User: The target is an OmpR/PhoB-type domain-containing protein from Chloroflexota.

Target sequence: MTILLDHYEAPILIKNIQWCNERHKIIIKNTTIELTKTEYRLLFPLRYGVPVTYTDLAFSVYGCHVDDKVRTMMDKHIDRIRGKLRGTGIYVYCVLGYGYLLLPEVVQEEF

Starting minibinder: QEELPFYDFDLEGFSRSQRREFRRLFRQTIREAVRRIQRRRAEEGEASLEEERREFRRAMRRIQRIYEEIASQ

Backbone model:
């Protein structure tokens, strides 16, 4: 039997989420979550369950460097996203001094 | 075409002891993965995004195995 070398590893998603870019919505099983444009743009980069730094996220969403104002603005949007995700089984974690991380909800804590 | 694998940790059937054990190991596993990524960035810069993704995939697979072991108790 020829065993294929595992250089190609299939992506592993943290949840079965349908991402609706044009309408800024996500669908988790049979639940539709409506997000603002900004909330969607902040959440979408986190879809692979890997931390995204404050700097990368600020640049990708706002086109700017992160400072205290931008960090405060992102934290406010993340809090709103957390409220909209209640009961869906996923949670946006803050990795202190680093960035944000989307994973299945097991605890409601910071890392 | 192909549905990608995902993780869904349903704790509904766990006893209080099982939930406590899983939450502890979940925290530990994620914190260890985060620390490895932060250390690598400090040493090599941001060029390792694919390796960071691999680190978290390994962590999630480990958590899945932990979940399955606890669920089988």

Expert: Every structure and binding outcome here is a prediction from modelling, not a measurement.

User: The first step is E3K/R41L. Binder E3, in a loop, has no lasting target contact, while R41, in helix 1, lies against target Y98 and hydrogen-bonds to it. Is predicted binding preserved, improved or reduced?

Expert: Greatly reduced, with no reliable bound structure. Leucine cannot supply that hydrogen bond, a plausible cause, though E3K may contribute. The starting design remains the template, the best design so far.

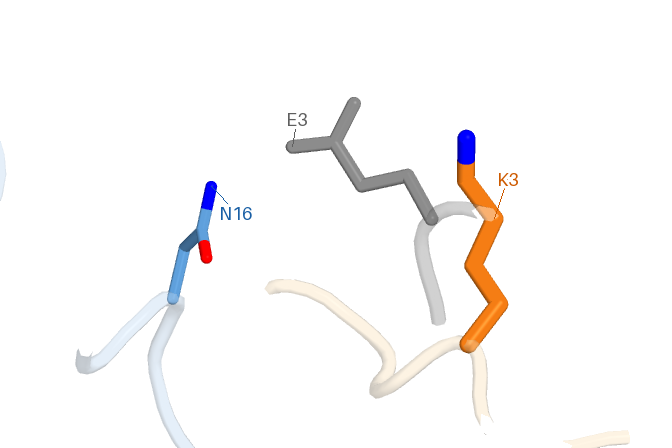
E3K near target N16, with the old side chain gray, the new one orange and target residues blue. In every panel, a dashed line is a polar contact in that particular model; the text follows the consensus of the predictions, so the two can differ.

User: Binder R23, in helix 1, touches target V107 and hydrogen-bonds to the backbone of V106. R61, in helix 2, has no consistent partner. Should we expect R23L/R61Y to improve the binder?

Expert: No, expect a steep decline. The model cannot place this variant with confidence. Leucine could suit the valines but cannot reproduce the hydrogen bond, which may matter.

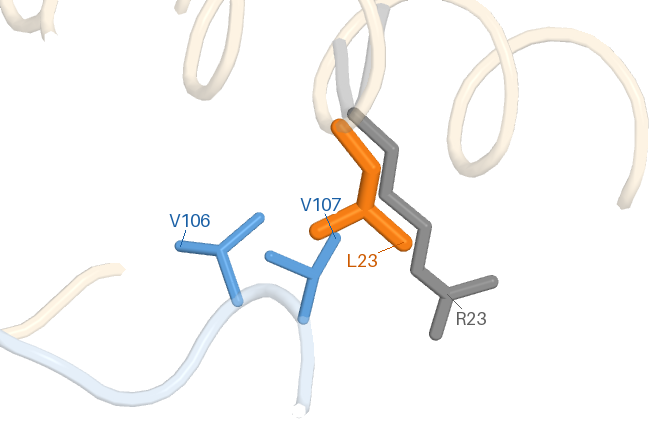
R23L beside target V106 and V107.

User: R23E/R57N changes that same R23 along with binder R57, which grazes target P11 and I12 from helix 2. Does it undermine what the template does well?

Expert: Yes, predicted binding falls sharply, and no convincing complex emerges. Glutamate reverses the charge and cannot donate a hydrogen bond to a backbone carbonyl. That seems a likelier cause than losing R57's faint contacts.

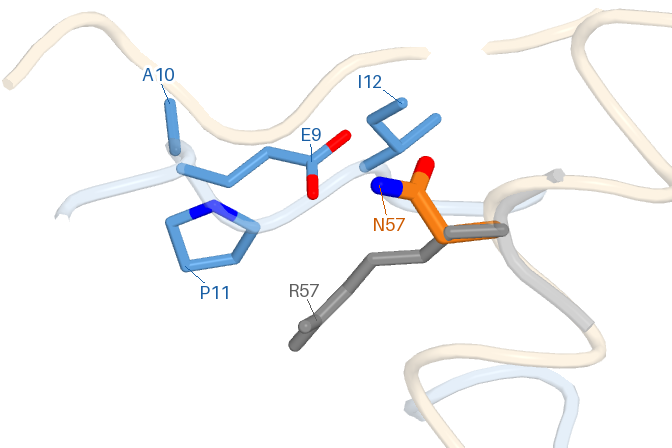
R57N near target E9, A10, P11 and I12.

User: Binder F56, in helix 2, rests on target V50, P51 and L101. Suppose I say that replacing it together with R23, as R23F/F56L, would impair recognition. True?

Expert: True, predicted recognition is badly impaired, leaving the binder's placement uncertain. Phenylalanine gives up R23's hydrogen bond, and leucine may fill the hydrophobic patch less well. Their effects cannot be separated.

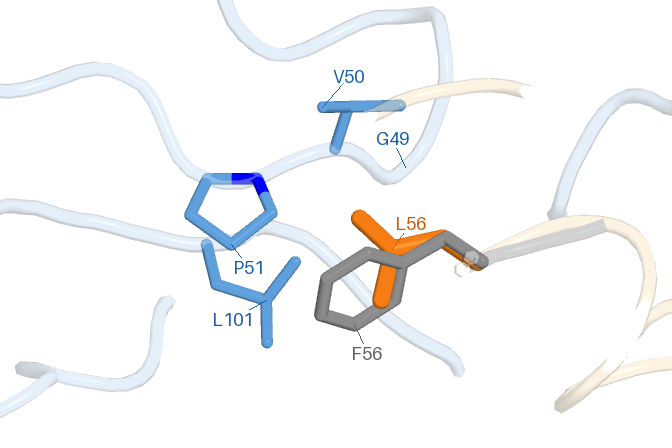
F56L with target G49, V50, P51 and L101.

User: In the binder's N-terminal loop, D8 brushes target K15 and K29, and F9 sits on P104. What happens to predicted binding with D8M/F9Y?

Expert: It is greatly reduced, with no dependable binding arrangement. Methionine removes a negative charge near the lysines, and tyrosine brings a hydroxyl to a nonpolar contact. Either could be costly.

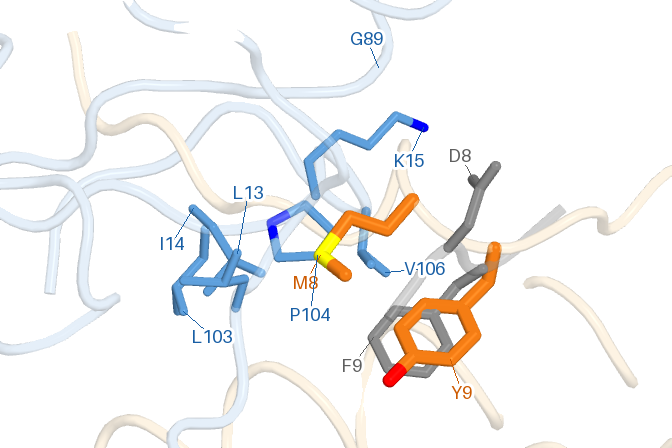
D8M/F9Y amid target L13, K15, P104 and V106.

User: Binder Q38 and R41 both meet target Y98 from helix 1. Would you expect an improvement from Q38E/R41Q?

Expert: No, expect a large decline, and the model settles on no clear complex. Glutamine can hydrogen-bond but lacks arginine's reach. The pair also makes this region more negative near target D56, which could be unfavorable.

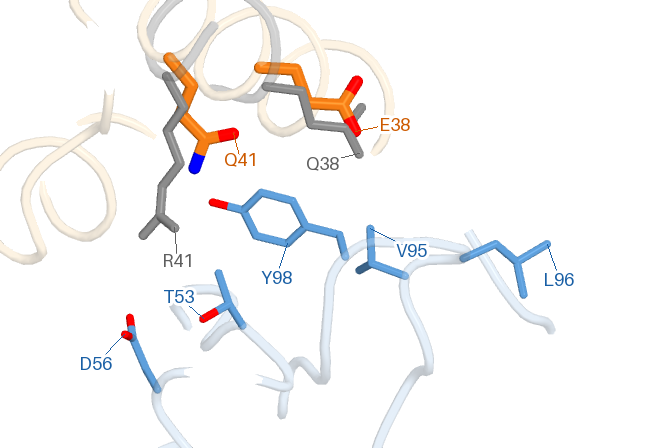
Q38E/R41Q near target D56, V95, L96 and Y98.

User: D8S/R41Q keeps Q38 but replaces binder D8, near the target lysines, and R41, the partner of Y98. Does this undermine the template?

Expert: Yes, severely in the prediction, again without a trustworthy structure. R41Q is shared with the previous step, which casts suspicion on it, although it never appears alone.

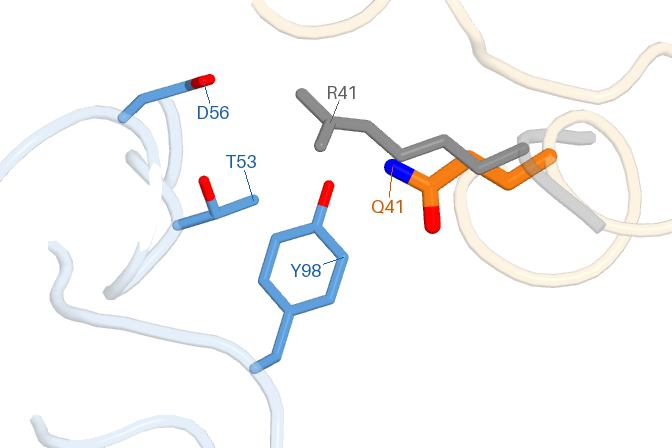
R41Q with target T53, D56 and Y98.

User: Binder M60, in helix 2, touches target L103, and R23 meets V106 and V107. Is it true that R23E/M60K would impair recognition?

Expert: True, predicted recognition is far poorer, and the binding position is unresolved. Besides losing R23's hydrogen bond, this puts a charge against a leucine, where shedding water is probably expensive.

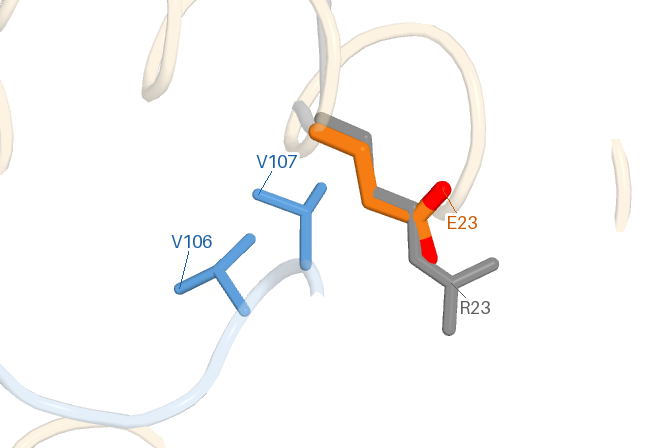
R23E next to target V106 and V107.

User: In the binder's loop, L4 contacts target P11 and L13, and F6 contacts K15 and N16. Does L4Q/F6L preserve, improve or reduce predicted binding?

Expert: It roughly preserves it. Q4 only skims target L13 and Y48, while L6 settles against L13 and I14. Binder E52 gains a hydrogen bond to target Y98 and F26 reaches L103, but P5, I30 and Q38 lose contacts. Gains and losses appear to cancel, and the starting design stays as the template.

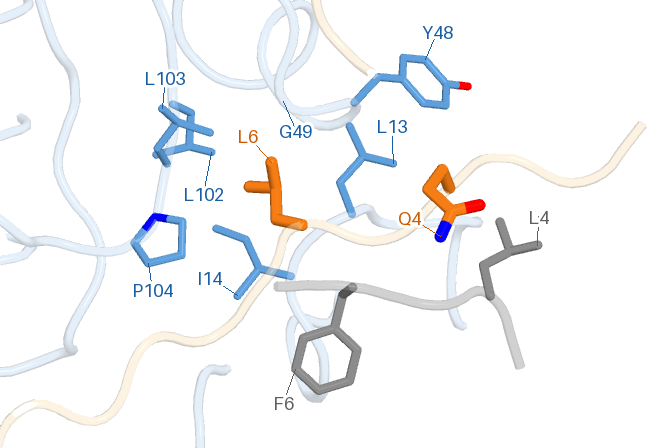
L4Q/F6L near target L13, I14 and Y48.

User: Binder F9 sits on target P104, and R27, in helix 1, forms a salt bridge with E109. Should F9M/R27K improve the binder?

Expert: No, expect no meaningful change. The binder shifts, but M9 still meets P104, and K27 keeps the salt bridge while touching V107 and F111. Binder E52 gains the Y98 hydrogen bond, and P5 leaves target I12. Each substitution retains the chemistry its partner seems to need. Neither is carried forward.

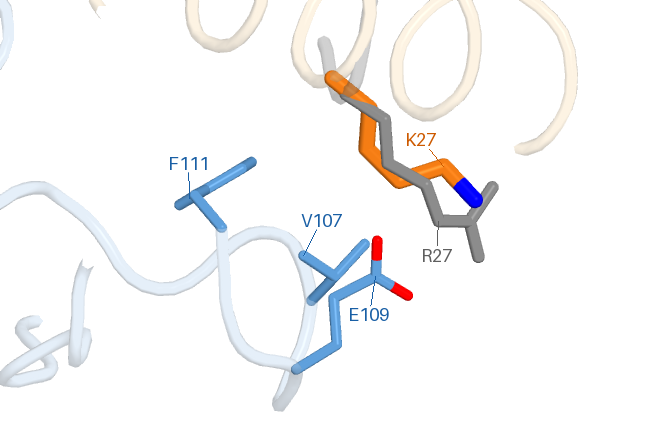
R27K with target V107, E109 and F111.

User: F6Y/L11I changes binder F6, against target K15 and N16, and L11, a loop residue with no regular target contact. Does it undermine the template's strengths?

Expert: No, it is predicted to build on them, and it becomes the template. Y6 lies against target L13 and K15, while I11 stays out of contact. Binder E52 hydrogen-bonds to target Y98, Q38 trades Y98 for a hydrogen bond to the L96 backbone, and F26 replaces I30 at L103. Tyrosine may suit this partly polar edge, but credit belongs to the pair.

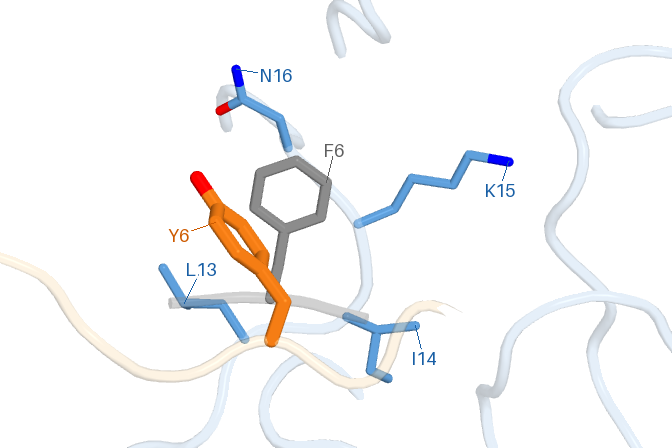
F6Y beside target L13, I14, K15 and N16.

User: Binder F9 now touches target P104 and V106, while E12, in the loop, has no stable partner. I propose that F9Y/E12R would impair recognition. True?

Expert: True, the predicted loss is large, with no credible complex. Both variants carrying F9Y fare poorly, so its hydroxyl may be unwelcome, but the charge reversal at position 12 could also be responsible.

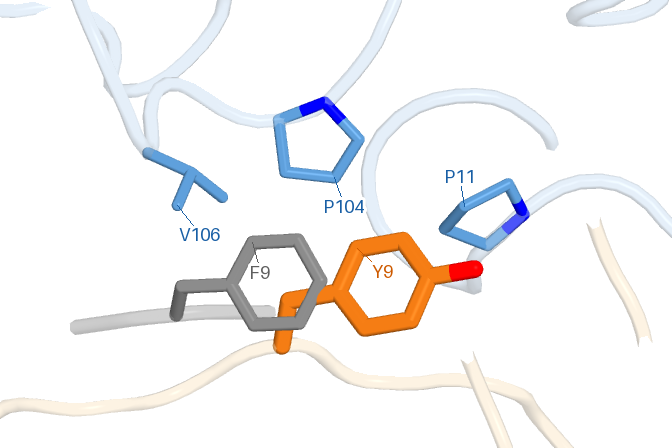
F9Y near target P11, P104 and V106.

User: Binder L4 rests on target P11 and L13, and F22, in helix 1, on V106. How does predicted binding respond to L4I/F22M?

Expert: It drops heavily, and the binder has no well-defined placement. Both residues remain hydrophobic, so shape may matter. Position 4 accepts glutamine in an earlier pair, which points tentatively to the loss of F22's ring, though isoleucine's branching could also interfere.

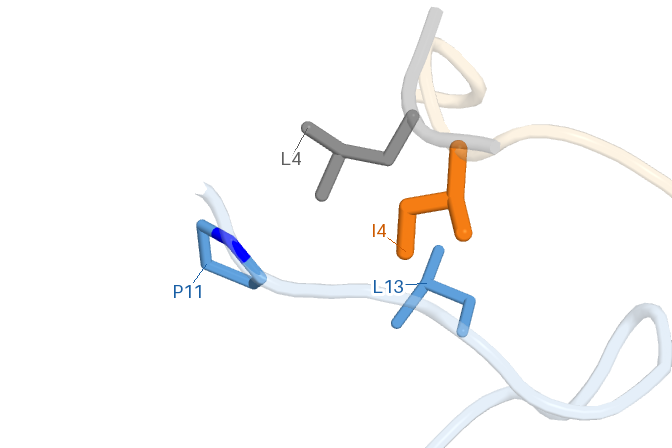
L4I with target P11 and L13.

User: Binder R41 leans on target Y98, and E52, in helix 2, touches and hydrogen-bonds to it. Should we expect R41M/E52Q to help?

Expert: No, expect a marked decline, without a reliable model of the complex. Both charges beside Y98 disappear, perhaps disrupting a polar network around it.

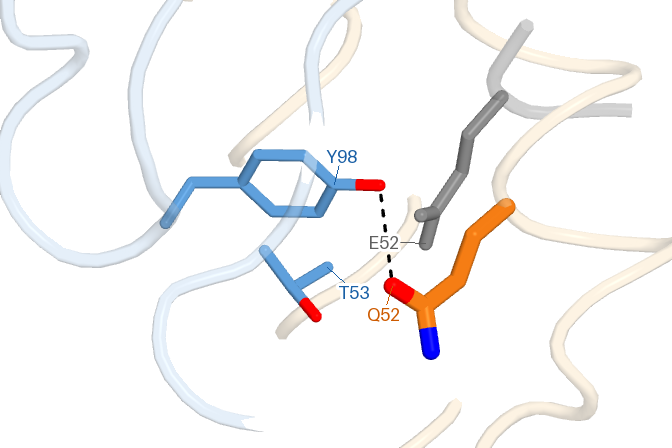
E52Q near target T53 and Y98.

User: Q1Y/F9W replaces binder Q1, which has no persistent target contact, and F9, on target P104 and V106. Does it undermine the template?

Expert: No, predicted binding improves, and both substitutions join the template. W9 keeps those contacts and adds target L103, while Y1 finds no steady partner. The larger ring probably covers more hydrophobic surface, although an effect of Q1Y cannot be excluded.

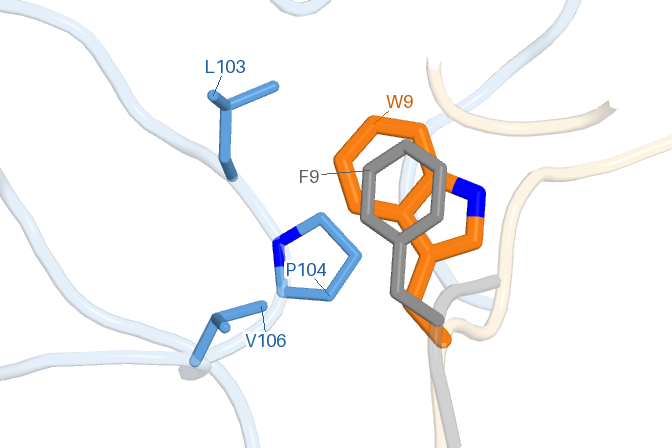
F9W against target L103, P104 and V106.

User: Binder P5, in the loop, makes a backbone-to-backbone hydrogen bond with target L13, and F56 contacts P51 and L101. Would it be true to say P5E/F56M impairs recognition?

Expert: Not true; recognition is predicted to improve, making this the template. The binder shifts, with E5 only grazing L13 and M56 reaching V50, L101 and L103. Binder Y6 exchanges target L13 and N16 for I14 and K29, R27 gains F111, and Y7 leaves I12. Flexible methionine may fit this patch better, or removing proline may let the loop resettle.

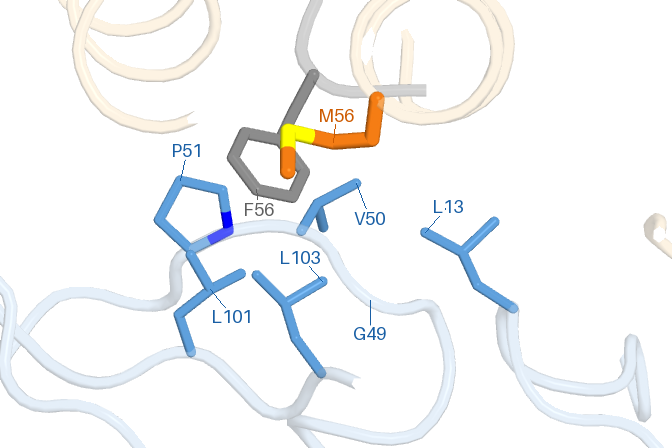
F56M among target L13, V50, P51, L101 and L103.

User: Binder E12 still lacks a steady contact, and Q38 now touches target Y98. Is predicted binding preserved, improved or reduced by E12R/Q38E?

Expert: Greatly reduced. The binder adopts a different orientation, with R12 touching target L96 but close to positive R71, and E38 close to negative E9. These like-charge pairings look unfavorable, though they may be a consequence of the move rather than its cause.

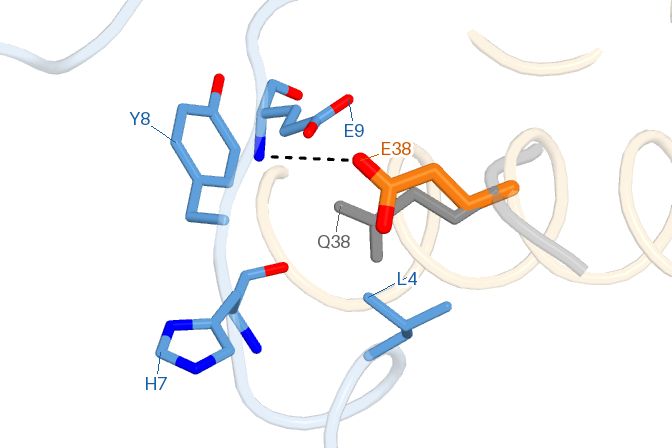
Q38E near target L4, H7, Y8 and E9.

User: In helix 1, binder R19 has no lasting contact, while F26 nestles against target Y93, V106 and F111. Should R19K/F26R improve the binder?

Expert: No, expect a substantial decline. The binder sits differently, with R26 hydrogen-bonding to target Y98 and K19 still unengaged. Replacing an aromatic ring in a hydrophobic cluster with a charge is the likely cause.

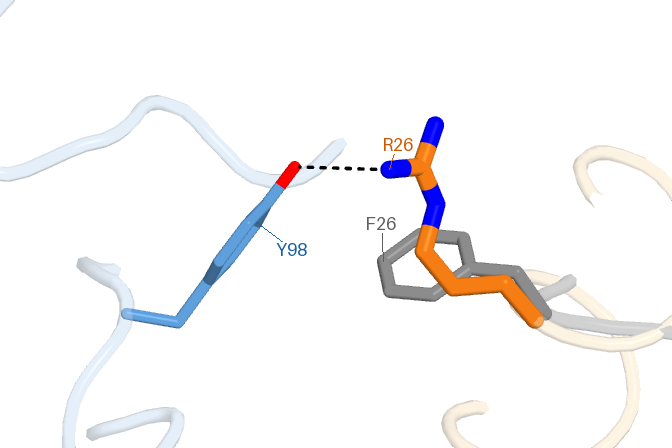
F26R with target Y98.

User: Which design comes out best, and what does this target want from a binder?

Expert: The best carries Q1Y/P5E/F6Y/F9W/L11I/F56M. Its predicted binding is far better than the starting design's, and its modelled interface is confident.

Final sequence: YEELEYYDWDIEGFSRSQRREFRRLFRQTIREAVRRIQRRRAEEGEASLEEERREMRRAMRRIQRIYEEIASQ

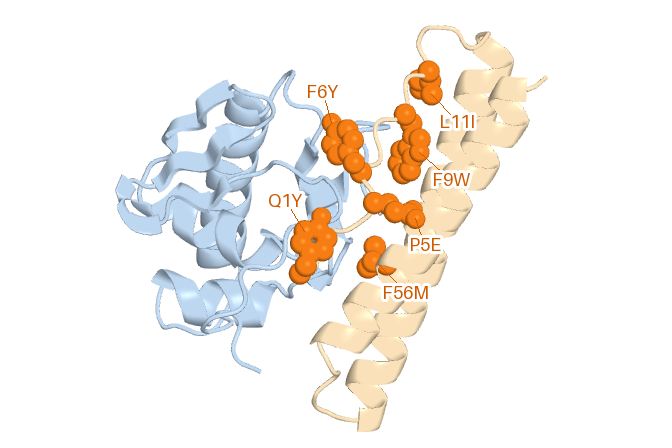
The final complex, with the target pale blue, the binder pale orange and side chains that differ from the start as orange spheres.

The predictions favor broad hydrophobic coverage. Binder W9, F22, F26 and I30 together cover target Y93, L103, P104, V106 and F111, with large aromatics favored at 9, 22 and 26. From helix 2, flexible M56 meets target V50, L101 and L103, and M60 meets L13 and P104.

Around that core, they favor matched polar partners. Binder Y6 hydrogen-bonds to target K29, and D8 forms a salt bridge with it. Position 27 suits a positive side chain, arginine or lysine, facing target E109. Binder R41 hydrogen-bonds to target Y98 and the P51 backbone, with neutral Q38 alongside. R23 also looks worth keeping, although in the final model it only rests against target V107.

The predictions disfavor replacing binder R23 or R41, putting positive charges at 12, 26 or 60, and using glutamate at 38 or tyrosine at 9. Because every substitution comes paired with another, these preferences remain inferences.